Swapping side chains in an antibody against a rubredoxin-like protein

The target was a rubredoxin-like domain-containing protein from the Terrabacteria group, and the sequence used may be just one domain of it. Its binding site spread across several strands, their neighboring loops and the C-terminal tail.

Target sequence: MTIITCKKCGMKYAYEIWGTVYPGGKDRESAVCPYCGEVGFSKMTSQNISSYKLDKDGKPIRDHF

The starting antibody Fv: VH: QVQLVQSGAEVKKPGSSVKVSCKASGGSSEGYLVSWVRQAPGQGLEWMGWIIPTSGTTNYAQKFQGRVIITADESSNTAYMELNSLKSEDTAVYYCAKAYVGTTPIEPPVSEEELFIWGQGTMVTVSS VL: DIVLTQTPLSLPVSLGDQASISCRSSQSLANSNGKSSLHWYLQKPGQSPKLLIYKVSHRASGVPDRFSGSGSGTDFTLKISRVEAEDLGVYFCSQETPDLQDTFGAGTKLELK

A model of the two together, with the target as the first chain:
Amino acid sequence: MTIITCKKCGMKYAYEIWGTVYPGGKDRESAVCPYCGEVGFSKMTSQNISSYKLDKDGKPIRDHF
Amino acid sequence: QVQLVQSGAEVKKPGSSVKVSCKASGGSSEGYLVSWVRQAPGQGLEWMGWIIPTSGTTNYAQKFQGRVIITADESSNTAYMELNSLKSEDTAVYYCAKAYVGTTPIEPPVSEEELFIWGQGTMVTVSS
Amino acid sequence: DIVLTQTPLSLPVSLGDQASISCRSSQSLANSNGKSSLHWYLQKPGQSPKLLIYKVSHRASGVPDRFSGSGSGTDFTLKISRVEAEDLGVYFCSQETPDLQDTFGAGTKLELK
């Protein structure tokens, strides 16, 4: 899991790349800032990328995939 | 090319344990997990847990927590699933699957046919 | 915990028919980009499951283009445009979580009338 600072709004958030790498085509998957929607990271992959807000202790708030 | 070969069928009594092996014929462990899934006769698939062989990290389905032990031996390229305190409802075919889950550079350092592989299954029958 | 509900449980067809199988999730599978780790497998008698479709709509390598997947959120569909004899068997949907736990639907048996 990676902590990133949004280049647009300045908020810190977490993203992670996860899931099985399947034999087949890839899509461009993105980590988007959960506060403003700015793309912070992008990769061609068959895996998933999820972004999370941080709580007051700096831990990801895992309320979605 | 790479195949997962599981140990042979087993007949067990209630209360005993079974340990099923899953050997990869080649390939690297780096970036992989080995998952265990079972299927009772005429039923669907049920995930039991996985292991990351390079770290020994495991994750177990809550239903099997406390009864299942998943281990791996990197030197023999073999994973094991042990299920304890067997009951008749544990009668099933047990599958291993090897999946690449690494988040390394743009492409995985493995061929496409090595990304996601199933074993042939091991029938375990629990009867008195 | 996530429950995947497949309908129908049995789907009798004639060869050449179009077939459609539904998978519904007890909660949304959408990530922050609206994409879902929802997969489809075919299992023939005495065989291991075989991956057909991953992440809703991507065909795995070697899977014929008569197979297609669609859906979002909680509702997902597998379609077969022209059923061939080799397509008969049991179809499962599955989902994968970020900690790589799996859930499977109960299966849909595609069988001849």

Residues are numbered sequentially along each chain, and the binder's are marked heavy or light. Every structure and outcome here was predicted by a model, and none was measured in an experiment. Each candidate made one swap in the running best, initially the starting design.

The first candidate put alanine in place of light Leu100, in CDR-L3. The predicted verdict was a loss. Leucine had rested against target Gly19, whereas alanine made no lasting contact. Glycine leaves its backbone exposed, and alanine was probably too short to cover it.

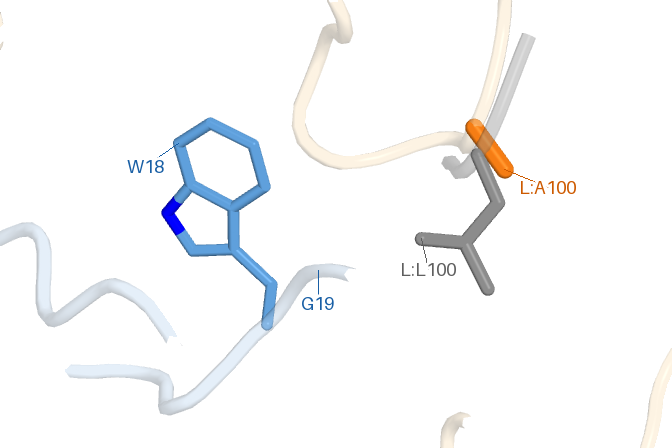
Alanine in place of light Leu100 near target Trp18 and Gly19, with the old side chain gray, the new one orange and the target's residues blue. Only one of the repeated predictions is pictured each time, with dashes for its possible hydrogen bonds; the description keeps to bonds found in a majority of the models.

Asparagine in place of the same light Leu100 was predicted to make a looser binder than the running best. It only grazed target Gly19. Asparagine is close to leucine in size but polar, so the two swaps together suggested a need for both reach and a nonpolar surface.

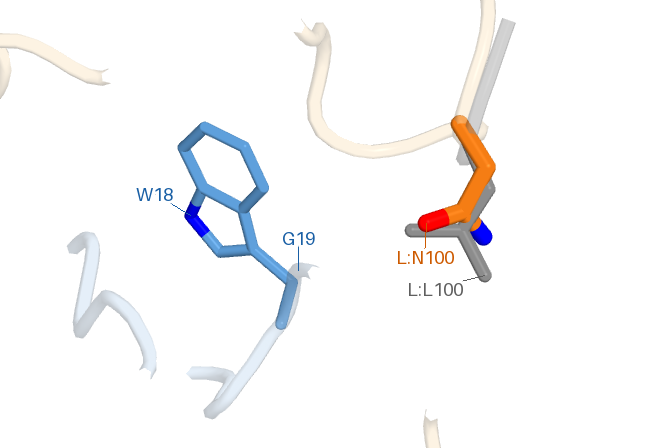
Asparagine in place of light Leu100, with target Trp18 and Gly19.

Histidine in place of heavy Tyr100, in CDR-H3, left modelled binding on par with the running best, and the swap was not kept. Both residues lay against target Val21 and formed a backbone-to-backbone hydrogen bond with it. Such a bond needs no particular side chain, which may explain the tolerance.

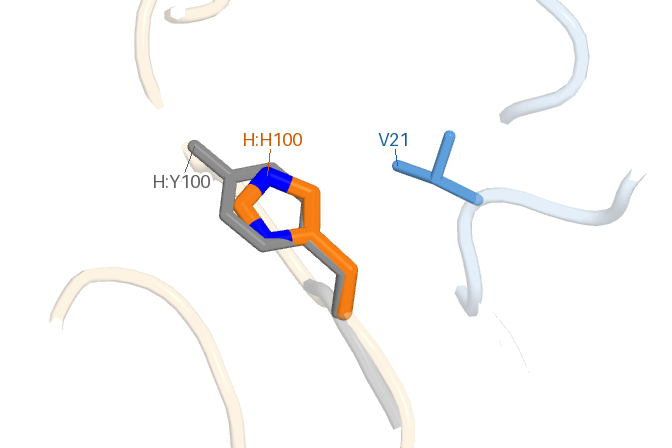
Histidine in place of heavy Tyr100, with target Val21.

Next came glycine in place of heavy Phe116, also in CDR-H3. The computed verdict was a large loss. The phenyl ring had packed against target Tyr22, and glycine offered nothing to replace it. Other contacts along the loop shifted, and heavy Glu112 lost its hydrogen bond to the backbone of target Gly24. The ring probably steadied the loop as well as touching the target.

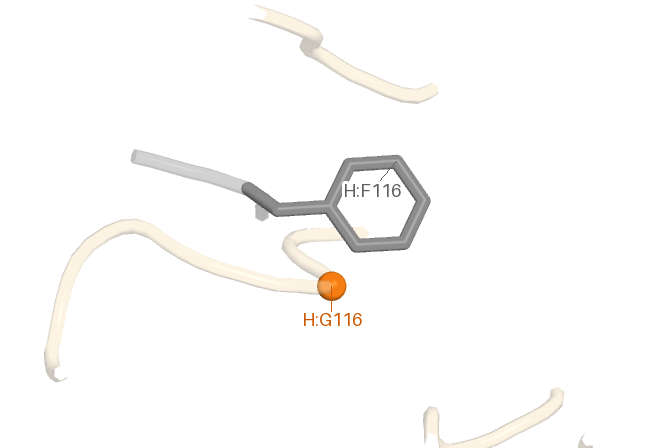
Glycine in place of heavy Phe116, with the old binder laid onto the new pose.

Glutamate in place of light Ser37, in CDR-L1, was expected to loosen binding. Like serine, it touched target Trp18 and hydrogen bonded to target Asn48, but light Ile2 and light Leu29 both lost hold of target Phe65. Fitting in a longer, charged side chain may have disturbed the surrounding interface.

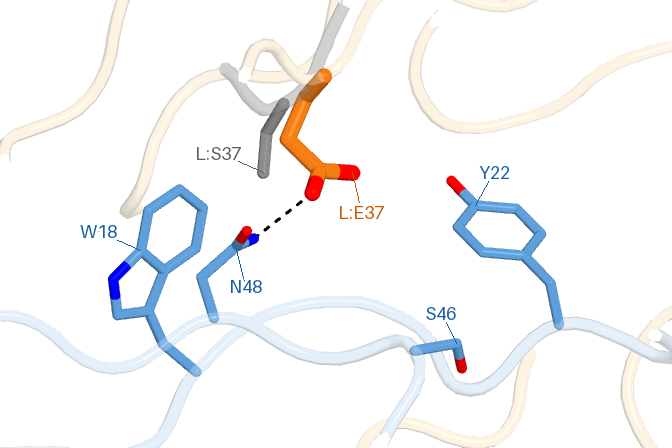
Glutamate in place of light Ser37, with target Trp18, Tyr22, Ser46 and Asn48.

With leucine in place of light Pro98, in CDR-L3, predicted binding was inferior to the running best. Proline had sat against target Trp18 and Phe65. Leucine kept the tryptophan and reached target Glu16 and Arg62, but it lost the phenylalanine, as did light Leu29 and light Asn31. Proline's rigid ring plausibly helped shape a seat for the target's tail.

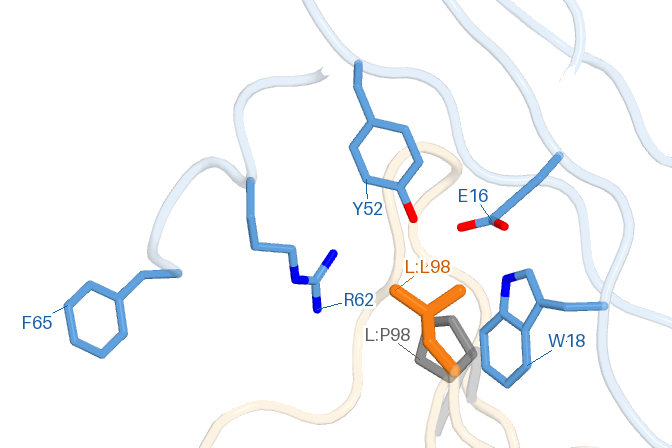
Leucine in place of light Pro98, with target Glu16, Trp18, Tyr52, Arg62 and Phe65.

Phenylalanine in place of light His39, in CDR-L1, drew a neutral prediction, so histidine stayed. Histidine had both packed against target Tyr22 and hydrogen bonded to it. Phenylalanine kept only the packing, suggesting that a ring here mattered more than the hydrogen bond.

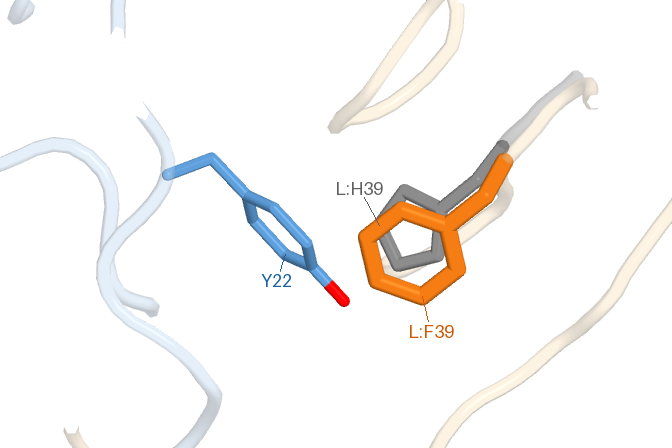
Phenylalanine in place of light His39, with target Tyr22.

Tryptophan in place of light Thr97, in CDR-L3, gave a looser binder in the model. Threonine had touched target Phe65, while the much larger indole met target His64 instead. Light Ile2 and light Leu29 also parted from target Phe65, as though the added bulk had crowded it out.

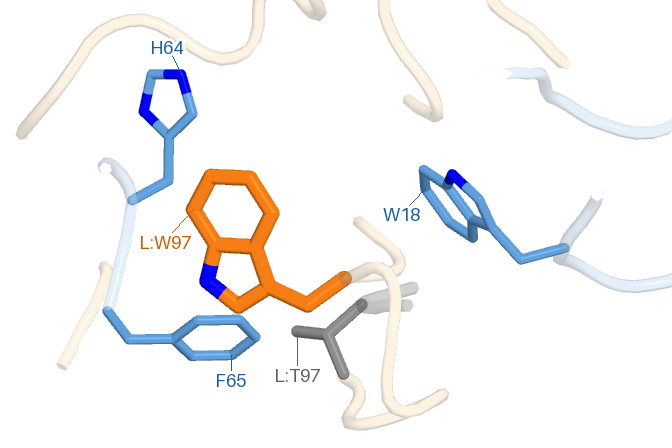
Tryptophan in place of light Thr97, with target Trp18, His64 and Phe65.

For predicted binding, phenylalanine in place of light Leu29, in CDR-L1, came out level with the running best and was not carried forward. The ring took over leucine's contact with target Phe65. Light Asn31 and light Pro98 lost touch with that residue, while light Asp99 gained a salt bridge to target Arg62, so the changes may have offset one another.

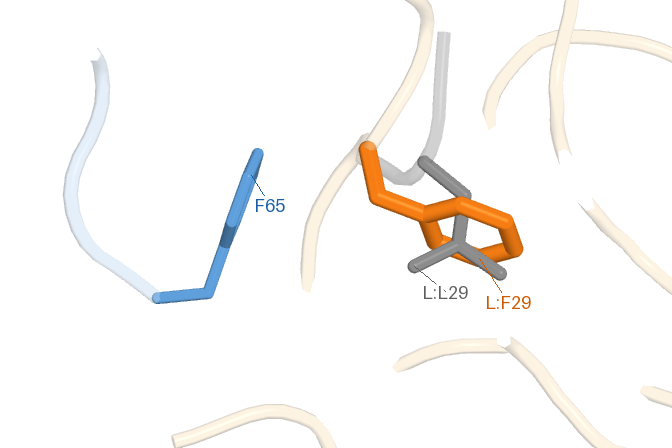
Phenylalanine in place of light Leu29, with target Phe65.

Another candidate put leucine in place of light Thr97. The predicted verdict was a loss. Leucine merely brushed target Trp18 and gave up threonine's contact with target Phe65, which again separated from light Ile2 and light Leu29. Both larger replacements had disrupted the same cluster, pointing to limited room at this position.

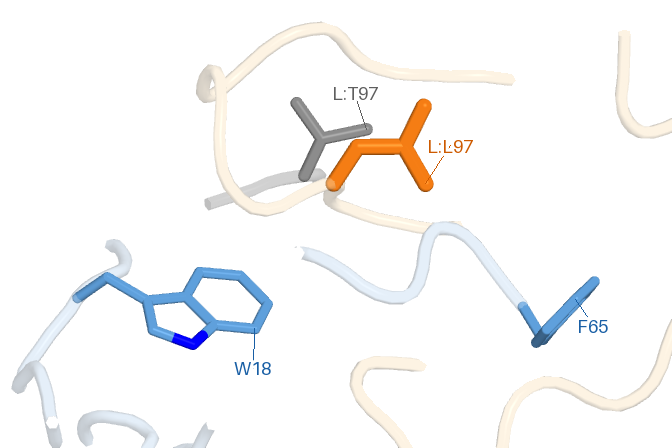
Leucine in place of light Thr97, with target Trp18 and Phe65.

Alanine in place of light Ser32, in CDR-L1, was computed to weaken binding. Serine had skimmed target Val32, Ile49, Ser50, Ser51, His64 and Phe65, and alanine skimmed only the valine. Such faint contacts did not clearly explain the result, though neighboring light Asn31 also lost its hydrogen bond to the backbone of target Ile49.

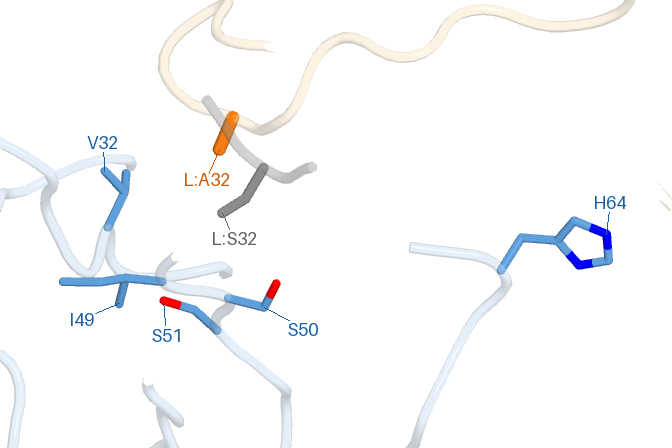
Alanine in place of light Ser32, with target Val32, Ile49, Ser50, Ser51 and His64.

Valine in place of heavy Ile106, in CDR-H3, made predicted binding superior, and this candidate became the running best. Isoleucine had only grazed target Lys43, and valine, one carbon smaller, had no stable contact with the target. Elsewhere, light Asn31 traded its contact with target Phe65 for a hydrogen bond to target Asn48, and light Asn33 settled against target Val32. The swapped residue's own contacts did not explain the gain, which may have been indirect.

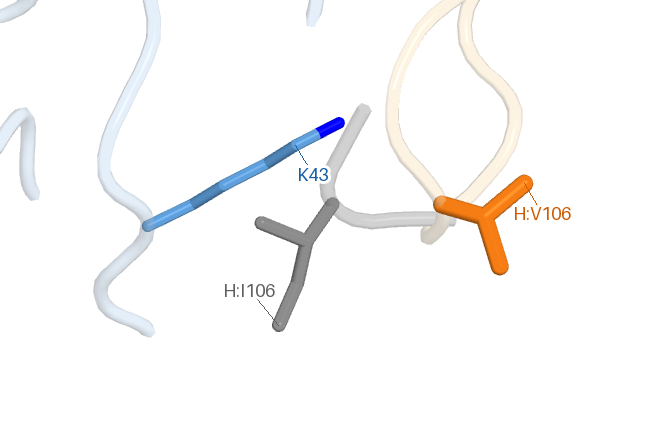
Valine in place of heavy Ile106, with target Lys43.

On that background came alanine in place of light Ser37. The predicted verdict was a gain, and the running best now carried both swaps. Alanine stayed against target Trp18 but gave up serine's hydrogen bond to target Asn48, and light Asn31 lost its bond to that residue too. Taken with the glutamate result, this suggested that a small nonpolar group beside the tryptophan was worth more than a polar link to the asparagine.

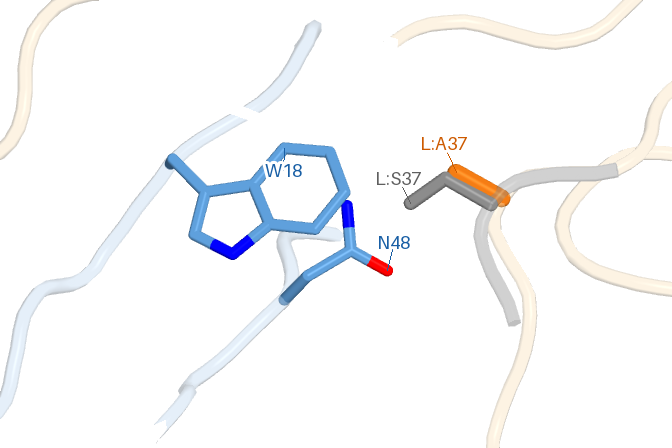
Alanine in place of light Ser37, with target Trp18 and Asn48.

Aspartate in place of light Ser32 was predicted to make a far looser binder. In the running best, serine now nestled against target Ser51 and His64 and hydrogen bonded to the former's backbone. Aspartate kept that bond and added one to target His64, but packed against target Val32 instead, while light Asn31 lost its bond to target Ile49. The cost of partly burying a charge may have outweighed the new contacts.

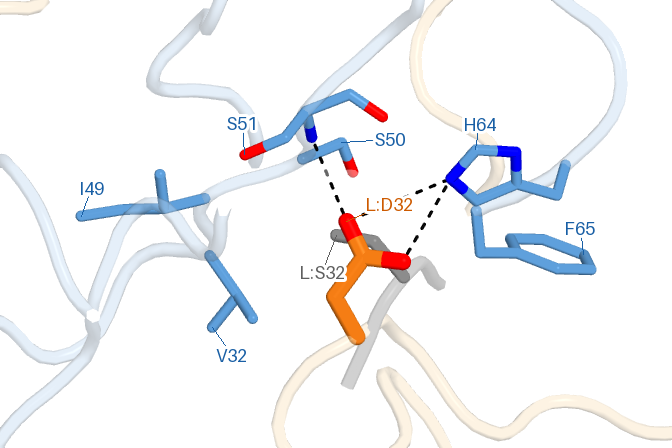
Aspartate in place of light Ser32, with target Val32, Ile49, Ser50, Ser51, His64 and Phe65.

With tryptophan in place of heavy Tyr100, expected binding roughly matched the running best, and tyrosine stayed. The backbone hydrogen bond and packing with target Val21 both survived, as they had with histidine. The size of the aromatic ring seemed to matter little.

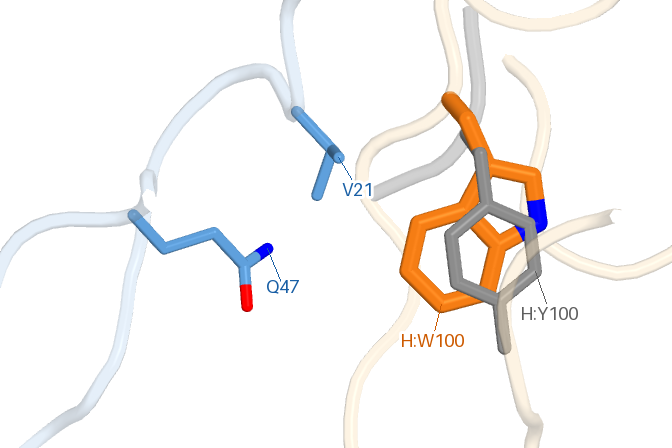
Tryptophan in place of heavy Tyr100, with target Val21 and Gln47.

For threonine in place of light Ser32, the computed verdict was a loss. Despite keeping a hydroxyl, threonine lost the hydrogen bond to the backbone of target Ser51 and made only glancing contact with that residue and target His64. Its extra methyl group probably spoiled the fit at a position that appeared to need something small, polar and uncharged.

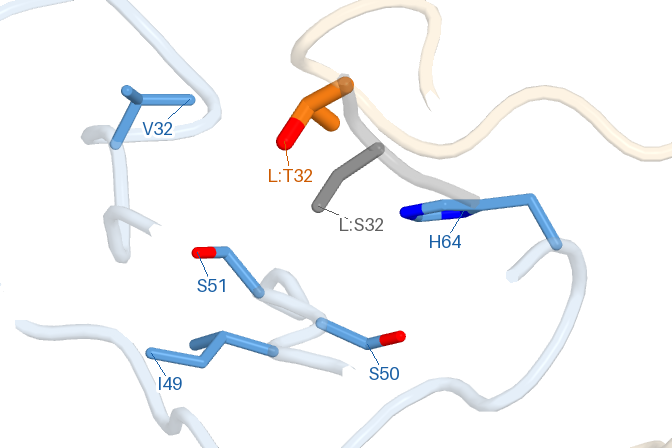
Threonine in place of light Ser32, with target Val32, Ile49, Ser50, Ser51 and His64.

The best design overall carried valine in place of heavy Ile106 and alanine in place of light Ser37. It was predicted to bind far better than the start, with a confidently modelled interface.

Final sequence: VH: QVQLVQSGAEVKKPGSSVKVSCKASGGSSEGYLVSWVRQAPGQGLEWMGWIIPTSGTTNYAQKFQGRVIITADESSNTAYMELNSLKSEDTAVYYCAKAYVGTTPVEPPVSEEELFIWGQGTMVTVSS VL: DIVLTQTPLSLPVSLGDQASISCRSSQSLANSNGKSALHWYLQKPGQSPKLLIYKVSHRASGVPDRFSGSGSGTDFTLKISRVEAEDLGVYFCSQETPDLQDTFGAGTKLELK

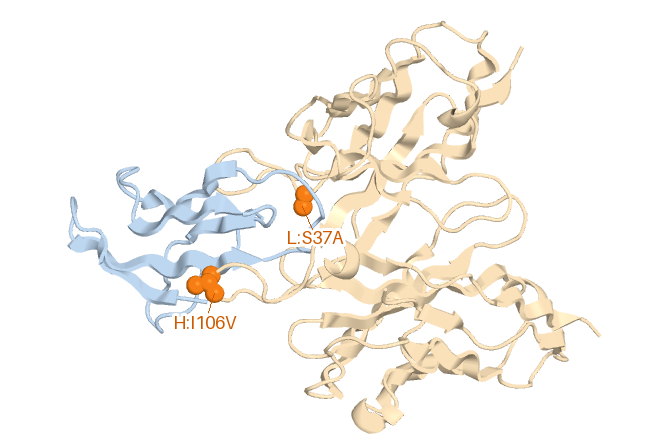
The whole final complex, with the target pale blue, the binder pale orange and the side chains that differ from the start as orange spheres.

The predictions favored a binder that covered the target's stretch from Trp18 to Tyr22 with well-fitted, largely nonpolar side chains. That meant a small alanine at light 37 against target Trp18, leucine at light 100 over target Gly19, and phenylalanine at heavy 116 against target Tyr22. Heavy 100 and light 39 accepted the other aromatic rings tried, and heavy 106 did better with valine for no clear reason. Salt bridges from light Lys35 and light Lys55 to target Glu29 were also part of the interface, though no swap tested them.

Near the target's tail, the predictions favored serine at light 32 and a seat for target Phe65 that included compact light Thr97, rigid light Pro98 and leucine or phenylalanine at light 29. They argued against extra bulk at light 97 or 98, negative charge at light 32 or 37, and stripping nonpolar surface from light 100 or heavy 116.